User: The target is an AMP-binding enzyme from Actinomycetes.

Target sequence: MDDRGYLHVVDRIKDVIVTGAENVFSSEVDGVLAAHPAVAGCAVIGLPDGQWGERVHAVVVLAQGAGVTADELRGFCRDRLAGYKVPRTVEFADALPVSAAGKVLKRQLRDERR

Starting minibinder: HRRRRRRLVRRIRRQVRRAAARRRLRDVKVTSVKPVISDDGDLFAYVTYTGVRIDGSGEPETRDVFLRISEEEAPLVEGILPELQ

Predicted starting complex, target first:
Amino acid sequence: MDDRGYLHVVDRIKDVIVTGAENVFSSEVDGVLAAHPAVAGCAVIGLPDGQWGERVHAVVVLAQGAGVTADELRGFCRDRLAGYKVPRTVEFADALPVSAAGKVLKRQLRDERR
Amino acid sequence: HRRRRRRLVRRIRRQVRRAAARRRLRDVKVTSVKPVISDDGDLFAYVTYTGVRIDGSGEPETRDVFLRISEEEAPLVEGILPELQ
Repeated sequence: MDDRGYLHVVDRIKDVIVTGAENVFSSEVDGVLAAHPAVAGCAVIGLPDGQWGERVHAVVVLAQGAGVTADELRGFCRDRLAGYKVPRTVEFADALPVSAAGKVLKRQLRDERR
Repeated sequence: HRRRRRRLVRRIRRQVRRAAARRRLRDVKVTSVKPVISDDGDLFAYVTYTGVRIDGSGEPETRDVFLRISEEEAPLVEGILPELQ
């Protein structure tokens, strides 16, 4: 951060996606997706979108032997979240990038998909 | 800085108008704007505003919305509130 001294005095927040002027905390959507038995891991991120500014995007790692479609996962979310929080797009991946401490590196996921 | 500041004011106003419209609020007034940073280092303007529901009791409601901002915009957020009145 070029203005690191300035930013050291500002409040910290959880990761938030701003879609159509709505706030979506990605951790809330992460928690919903993680409850699905077919999901071994997930990361919800905001990606640039021409219509929404950002869209809610889910990167999902499936449990071994599990089969579920993006539409089924979106439906699962729709039953548990307000509509604007439901991932507009779902991507399946083999693994998620993690830090040495085991935290999913959401910035890396976003940067790879710009 | 003046051109960038004006652009930021317009972006904040637009974001608040969109958020208020989705909630059917009128008589909208921004009451606070401050910079915040996420765990991943992303910067936002955290904007608090009030409005009155068009179909409600007339009691003011307080709401918030975030706007992603750049490292160059973050210092401009301090002191920007008077330009949003």

All structures and outcomes here are computed predictions for the binding interface, not measurements.

Does the binder's D40Y variant enhance binding to the target?

Reply: Yes, it enhances predicted binding and becomes the reference. Binder loop residue D40 forms a salt bridge with target R110 but sits near the like-charged target D15. Tyrosine gives up that bridge and rests against target D15 and K106. Relief of charge repulsion probably helps, as may the ring's added surface.

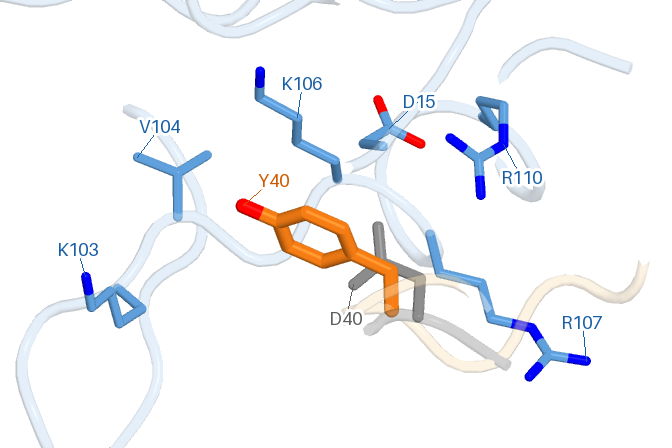
D40Y near target D15, K106, R107 and R110, with the old side chain gray, the new one orange and target residues blue. Here and below, any dashes link polar atoms that lie close in one sampled model; the text follows the consensus of the predictions, so the two can differ.

User: Is I37A a gain or a loss for binding, in your view?

Reply: Seemingly neither; a predicted wash, so I37 stays. In the binder's first strand, alanine loses isoleucine's contact with target V10 and R12 but keeps the backbone hydrogen bonds to target D11 and I13. That strand pairing appears to matter more than the side chain.

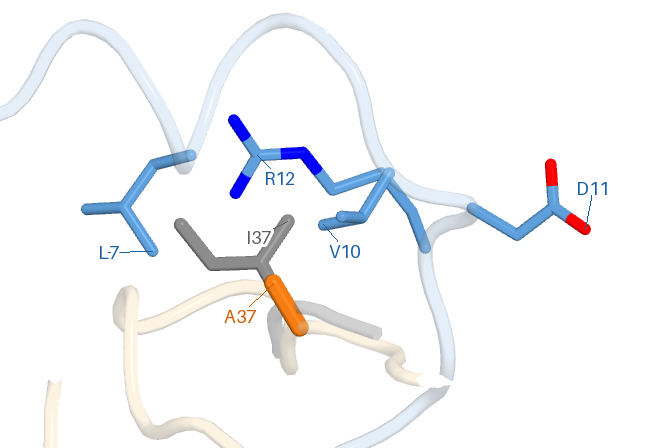
I37A beside target L7, V10, D11 and R12.

User: Hypothetically, would E78K make binding worse or better?

Reply: Neither, by prediction, and the reference stands. E78, in the binder's second helix, leans on target Y6, while lysine finds no lasting partner. This contact seems dispensable.

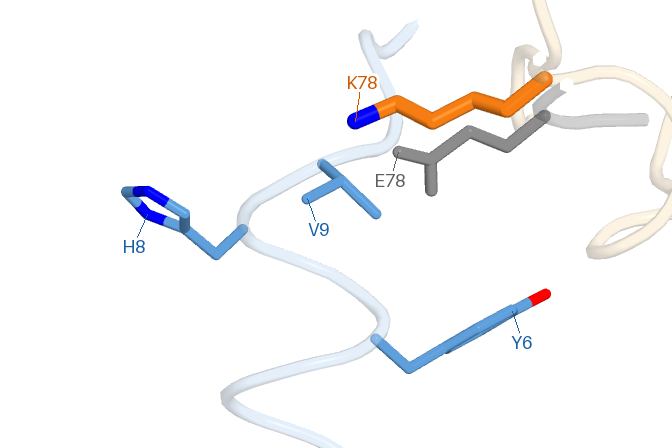
E78K near target Y6, H8 and V9.

User: If we make L67M, do we lose affinity?

Reply: No, we are predicted to gain it, and L67M joins D40Y in the reference. Neither side chain at this position in the binder's third strand engages the target. Binder A74 gains a backbone hydrogen bond to target Y6, so the effect may be indirect, but the contacts leave its cause unclear.

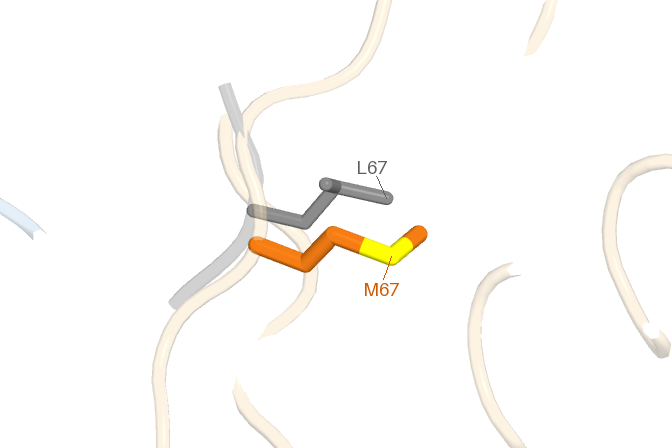
L67M, with no target residue close enough to draw.

User: Does V65L+R68N enhance binding?

Reply: No, it sharply reduces predicted binding and is dropped. In the binder's third strand, V65 sits against target A21, whereas leucine only grazes target N23. R68 forms a salt bridge with target E54 and a hydrogen bond to the target's V16 backbone; the shorter, neutral asparagine makes neither. Binder R18 and R22 also lose contacts. Losing the charge pair is a plausible cause, but the substitutions are not separated.

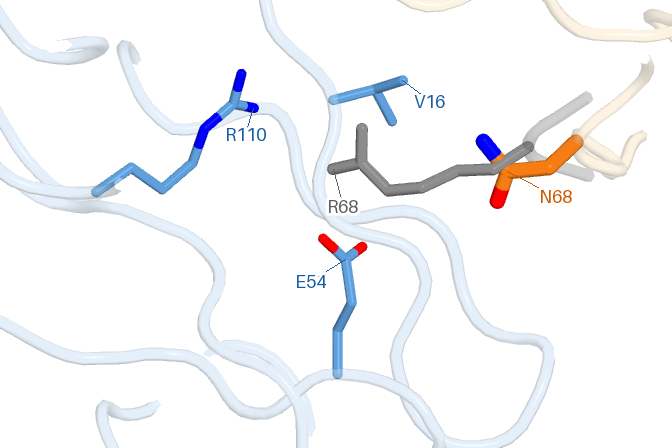
R68N with target V16, E54 and R110.

User: Would you call A19L a gain or a loss?

Reply: Seemingly a loss in predicted binding, so A19 stays. This alanine in the binder's first helix just brushes target A21. Leucine makes fuller contact, but binder R18 loses touch with target G20 and A21, and binder R22 no longer lies against target E22. The extra bulk may nudge the helix away.

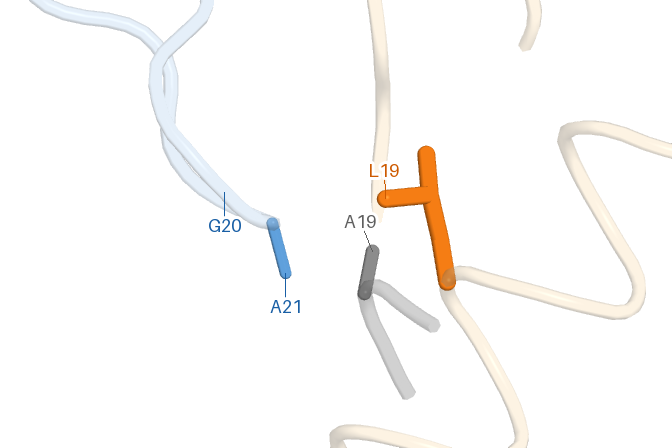
A19L next to target G20 and A21.

User: Would L43W+A74W make the binder worse or better?

Reply: Neither in the model, so the reference is unchanged. L43, in the binder's second strand, touches target L7, and A74, in its second helix, meets target Y6. Both tryptophans settle on target V10 instead, while binder P35 loses it. The large rings seem merely to trade one set of contacts for another.

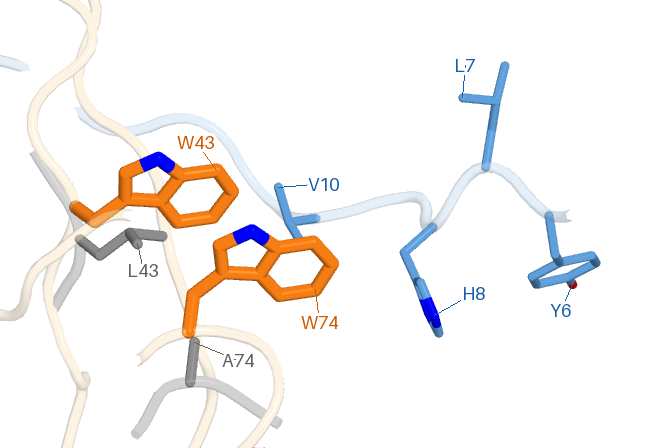
L43W+A74W near target Y6, L7, H8 and V10.

User: If we make F44L, do we lose affinity?

Reply: Yes, predicted affinity falls, and F44 is retained. From the binder's second strand, phenylalanine covers target I13 and V16, while leucine reaches only V16. Several other binder contacts also slip. Leucine is hydrophobic too, but apparently too small to span this patch.

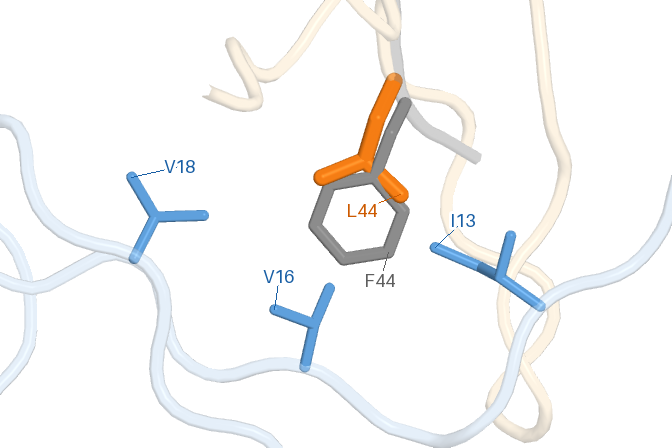
F44L facing target I13, V16 and V18.

User: Does R23Q enhance binding?

Reply: No, predicted binding is essentially unaltered, and R23 stays. Its salt bridge from the binder's first helix to target E22 dwindles to a faint touch with glutamine. Neighbouring binder R22 also pairs with that glutamate, which may make R23 expendable.

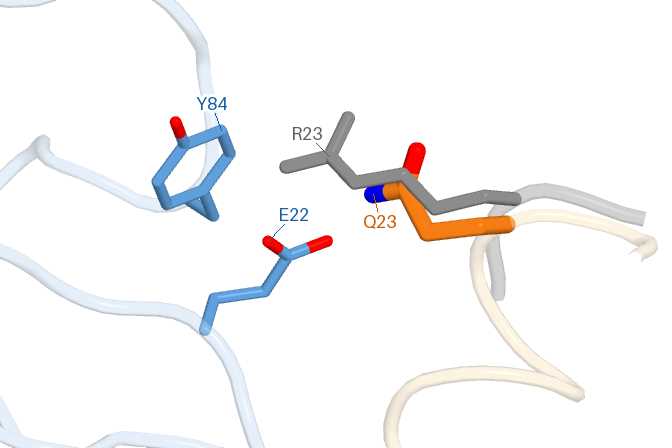
R23Q near target E22 and Y84.

User: In your view, is F66N a gain or a loss?

Reply: Seemingly a large loss in predicted binding, so it is set aside. F66, in the binder's third strand, nestles among target I13, V16, N23 and F25. Asparagine keeps the backbone hydrogen bond to target N23 and adds a side-chain bond, but loses target I13 and F25. Polar bonding apparently cannot replace a ring in this largely hydrophobic site.

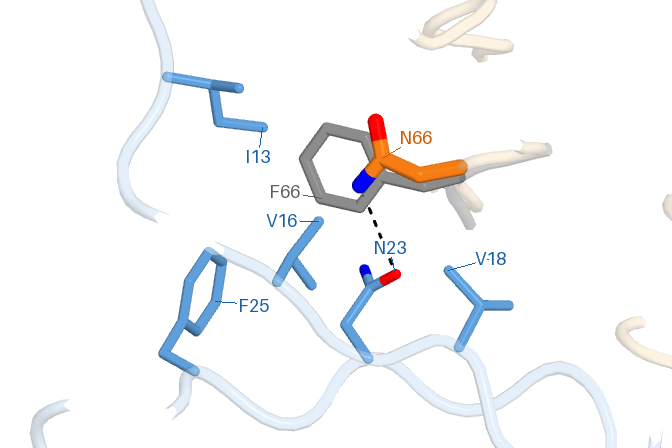
F66N among target I13, V16, V18, N23 and F25.

User: Hypothetically, would A74I be worse or better?

Reply: Neither, as modelled, so A74 remains. Isoleucine in the binder's second helix still touches target Y6, though the backbone hydrogen bond disappears. As in the tryptophan variant, added bulk here brings no evident benefit.

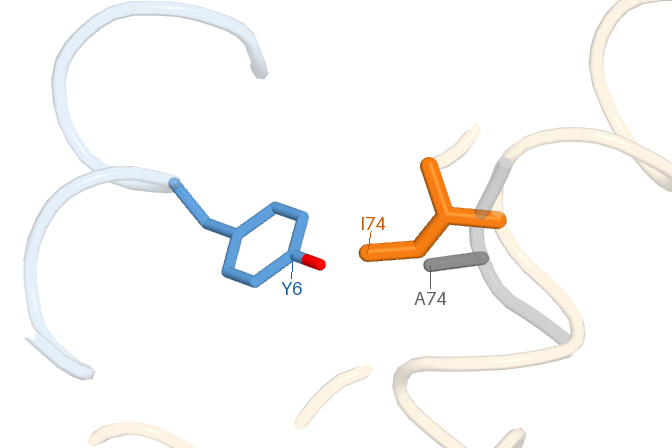
A74I beside target Y6.

User: With R18T+R68F, do we lose affinity?

Reply: Yes, computed affinity falls, and both arginines stay. In the binder's first helix, threonine keeps R18's contact with target A21 but loses target G20. At binder position 68, phenylalanine lies against target E54 without the salt bridge or the bond to target V16. Both variants replacing R68 fare worse, suggesting its charge matters, though each carries another substitution.

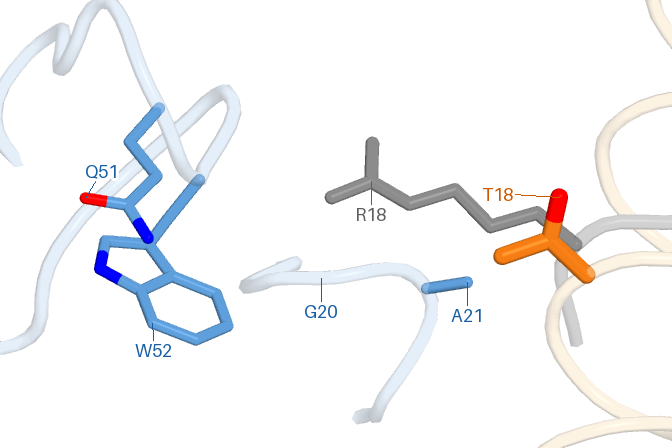
R18T near target G20, A21, Q51 and W52.

User: Does Y40D+F44L enhance binding?

Reply: No, it reduces predicted binding and is not kept. Aspartate in the binder loop regains the bridge to target R110, but again crowds target D15 with like charge and gives up tyrosine's contacts with target K103 and K106. Binder L44 again misses target I13. Earlier variants disfavor each of these residues individually, so both probably contribute.

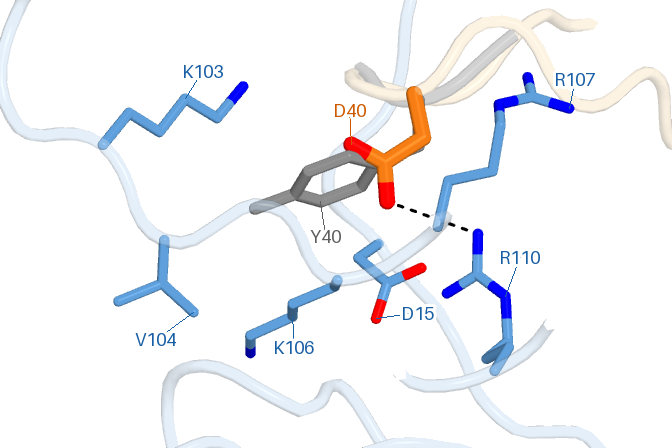
Y40D with target D15, K103, K106, R107 and R110.

User: Is Y40S+Y49F a gain or a loss?

Reply: Seemingly a gain in predicted binding, and this becomes the reference, with L67M retained. Serine in the binder loop gives up tyrosine's contacts with target K103, K106 and R107, but hydrogen-bonds to target D15 through both side chain and backbone. Binder S38 and D39 gain bonds to D15 too. A small hydroxyl plausibly lets the loop close around that carboxylate. Position 49, in the binder's second strand, has no stable target partner either way, yet an indirect contribution cannot be excluded.

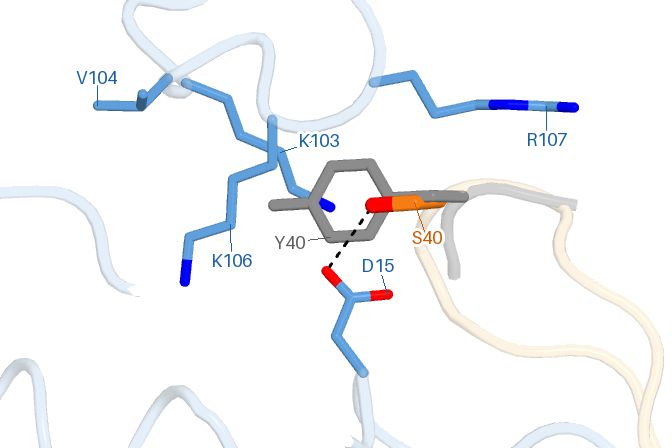
Y40S near target D15, K103, K106 and R107.

User: Would A19W+S38L make binding worse or better?

Reply: Much worse, by prediction, so the reference holds. In the binder's first strand, leucine touches target I13, D15 and V16 but cannot supply S38's hydrogen bond to D15. In its first helix, tryptophan presses on target A21, which alanine only skims. Binder R22 also loses its bridge to target E22, and binder F44 loses target I13. Crowding and the missing hydroxyl may both count; neither is isolated.

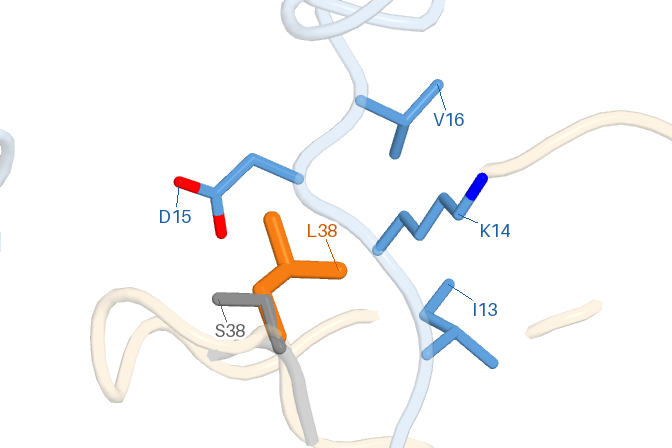
S38L beside target I13, K14, D15 and V16.

User: If we make D42F, do we lose affinity?

Reply: Yes, affinity is expected to fall, so D42 stays. From the binder's second strand, it forms salt bridges with target R107 and R110. Phenylalanine lies against the same arginines, but a neutral ring seems a poor replacement for the opposite charge.

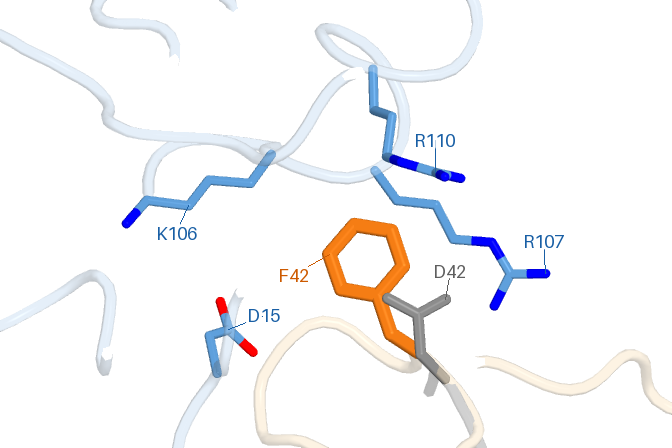
D42F with target D15, K106, R107 and R110.

User: Which design is best overall?

Reply: The one carrying D40S+Y49F+L67M relative to the start. Its predicted binding is far better, and its interface is modelled with confidence.

Final sequence: HRRRRRRLVRRIRRQVRRAAARRRLRDVKVTSVKPVISDSGDLFAYVTFTGVRIDGSGEPETRDVFMRISEEEAPLVEGILPELQ

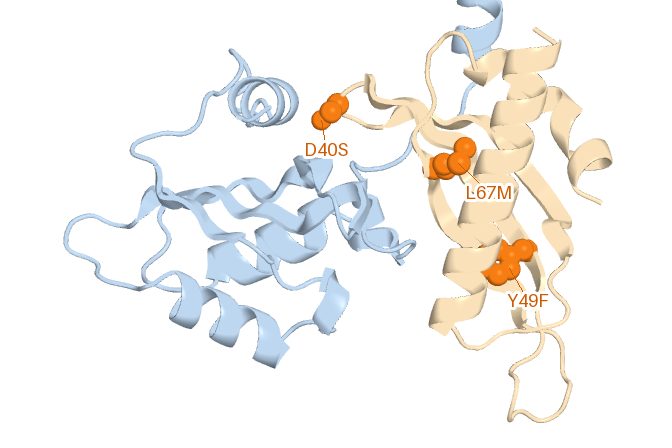
The final complex, with the target pale blue, the binder pale orange and side chains that differ from the start as orange spheres.

User: What does this target want from a binder?

Reply: The predictions favor aromatic rings at binder positions 66 and 44, covering the hydrophobic patch around target I13 and V16. Alongside, the backbone of binder residues 37 and 39 pairs with target D11 and I13. Target D15 appears to suit small hydrogen-bond donors, as in binder S38 and S40. Opposite charges flank this core: binder D42 meets target R107 and R110, and, with less direct evidence of their importance, binder R68 meets target E54 and binder R22 meets target E22.

Within the binder, M67 is favored for unclear reasons, F49 is never assessed alone, and positions 23, 37, 43, 74 and 78 tolerate the substitutions tried. The predictions argue against an acid at 40, bulk at 19, a neutral ring at 42 and smaller replacements for F44 or F66.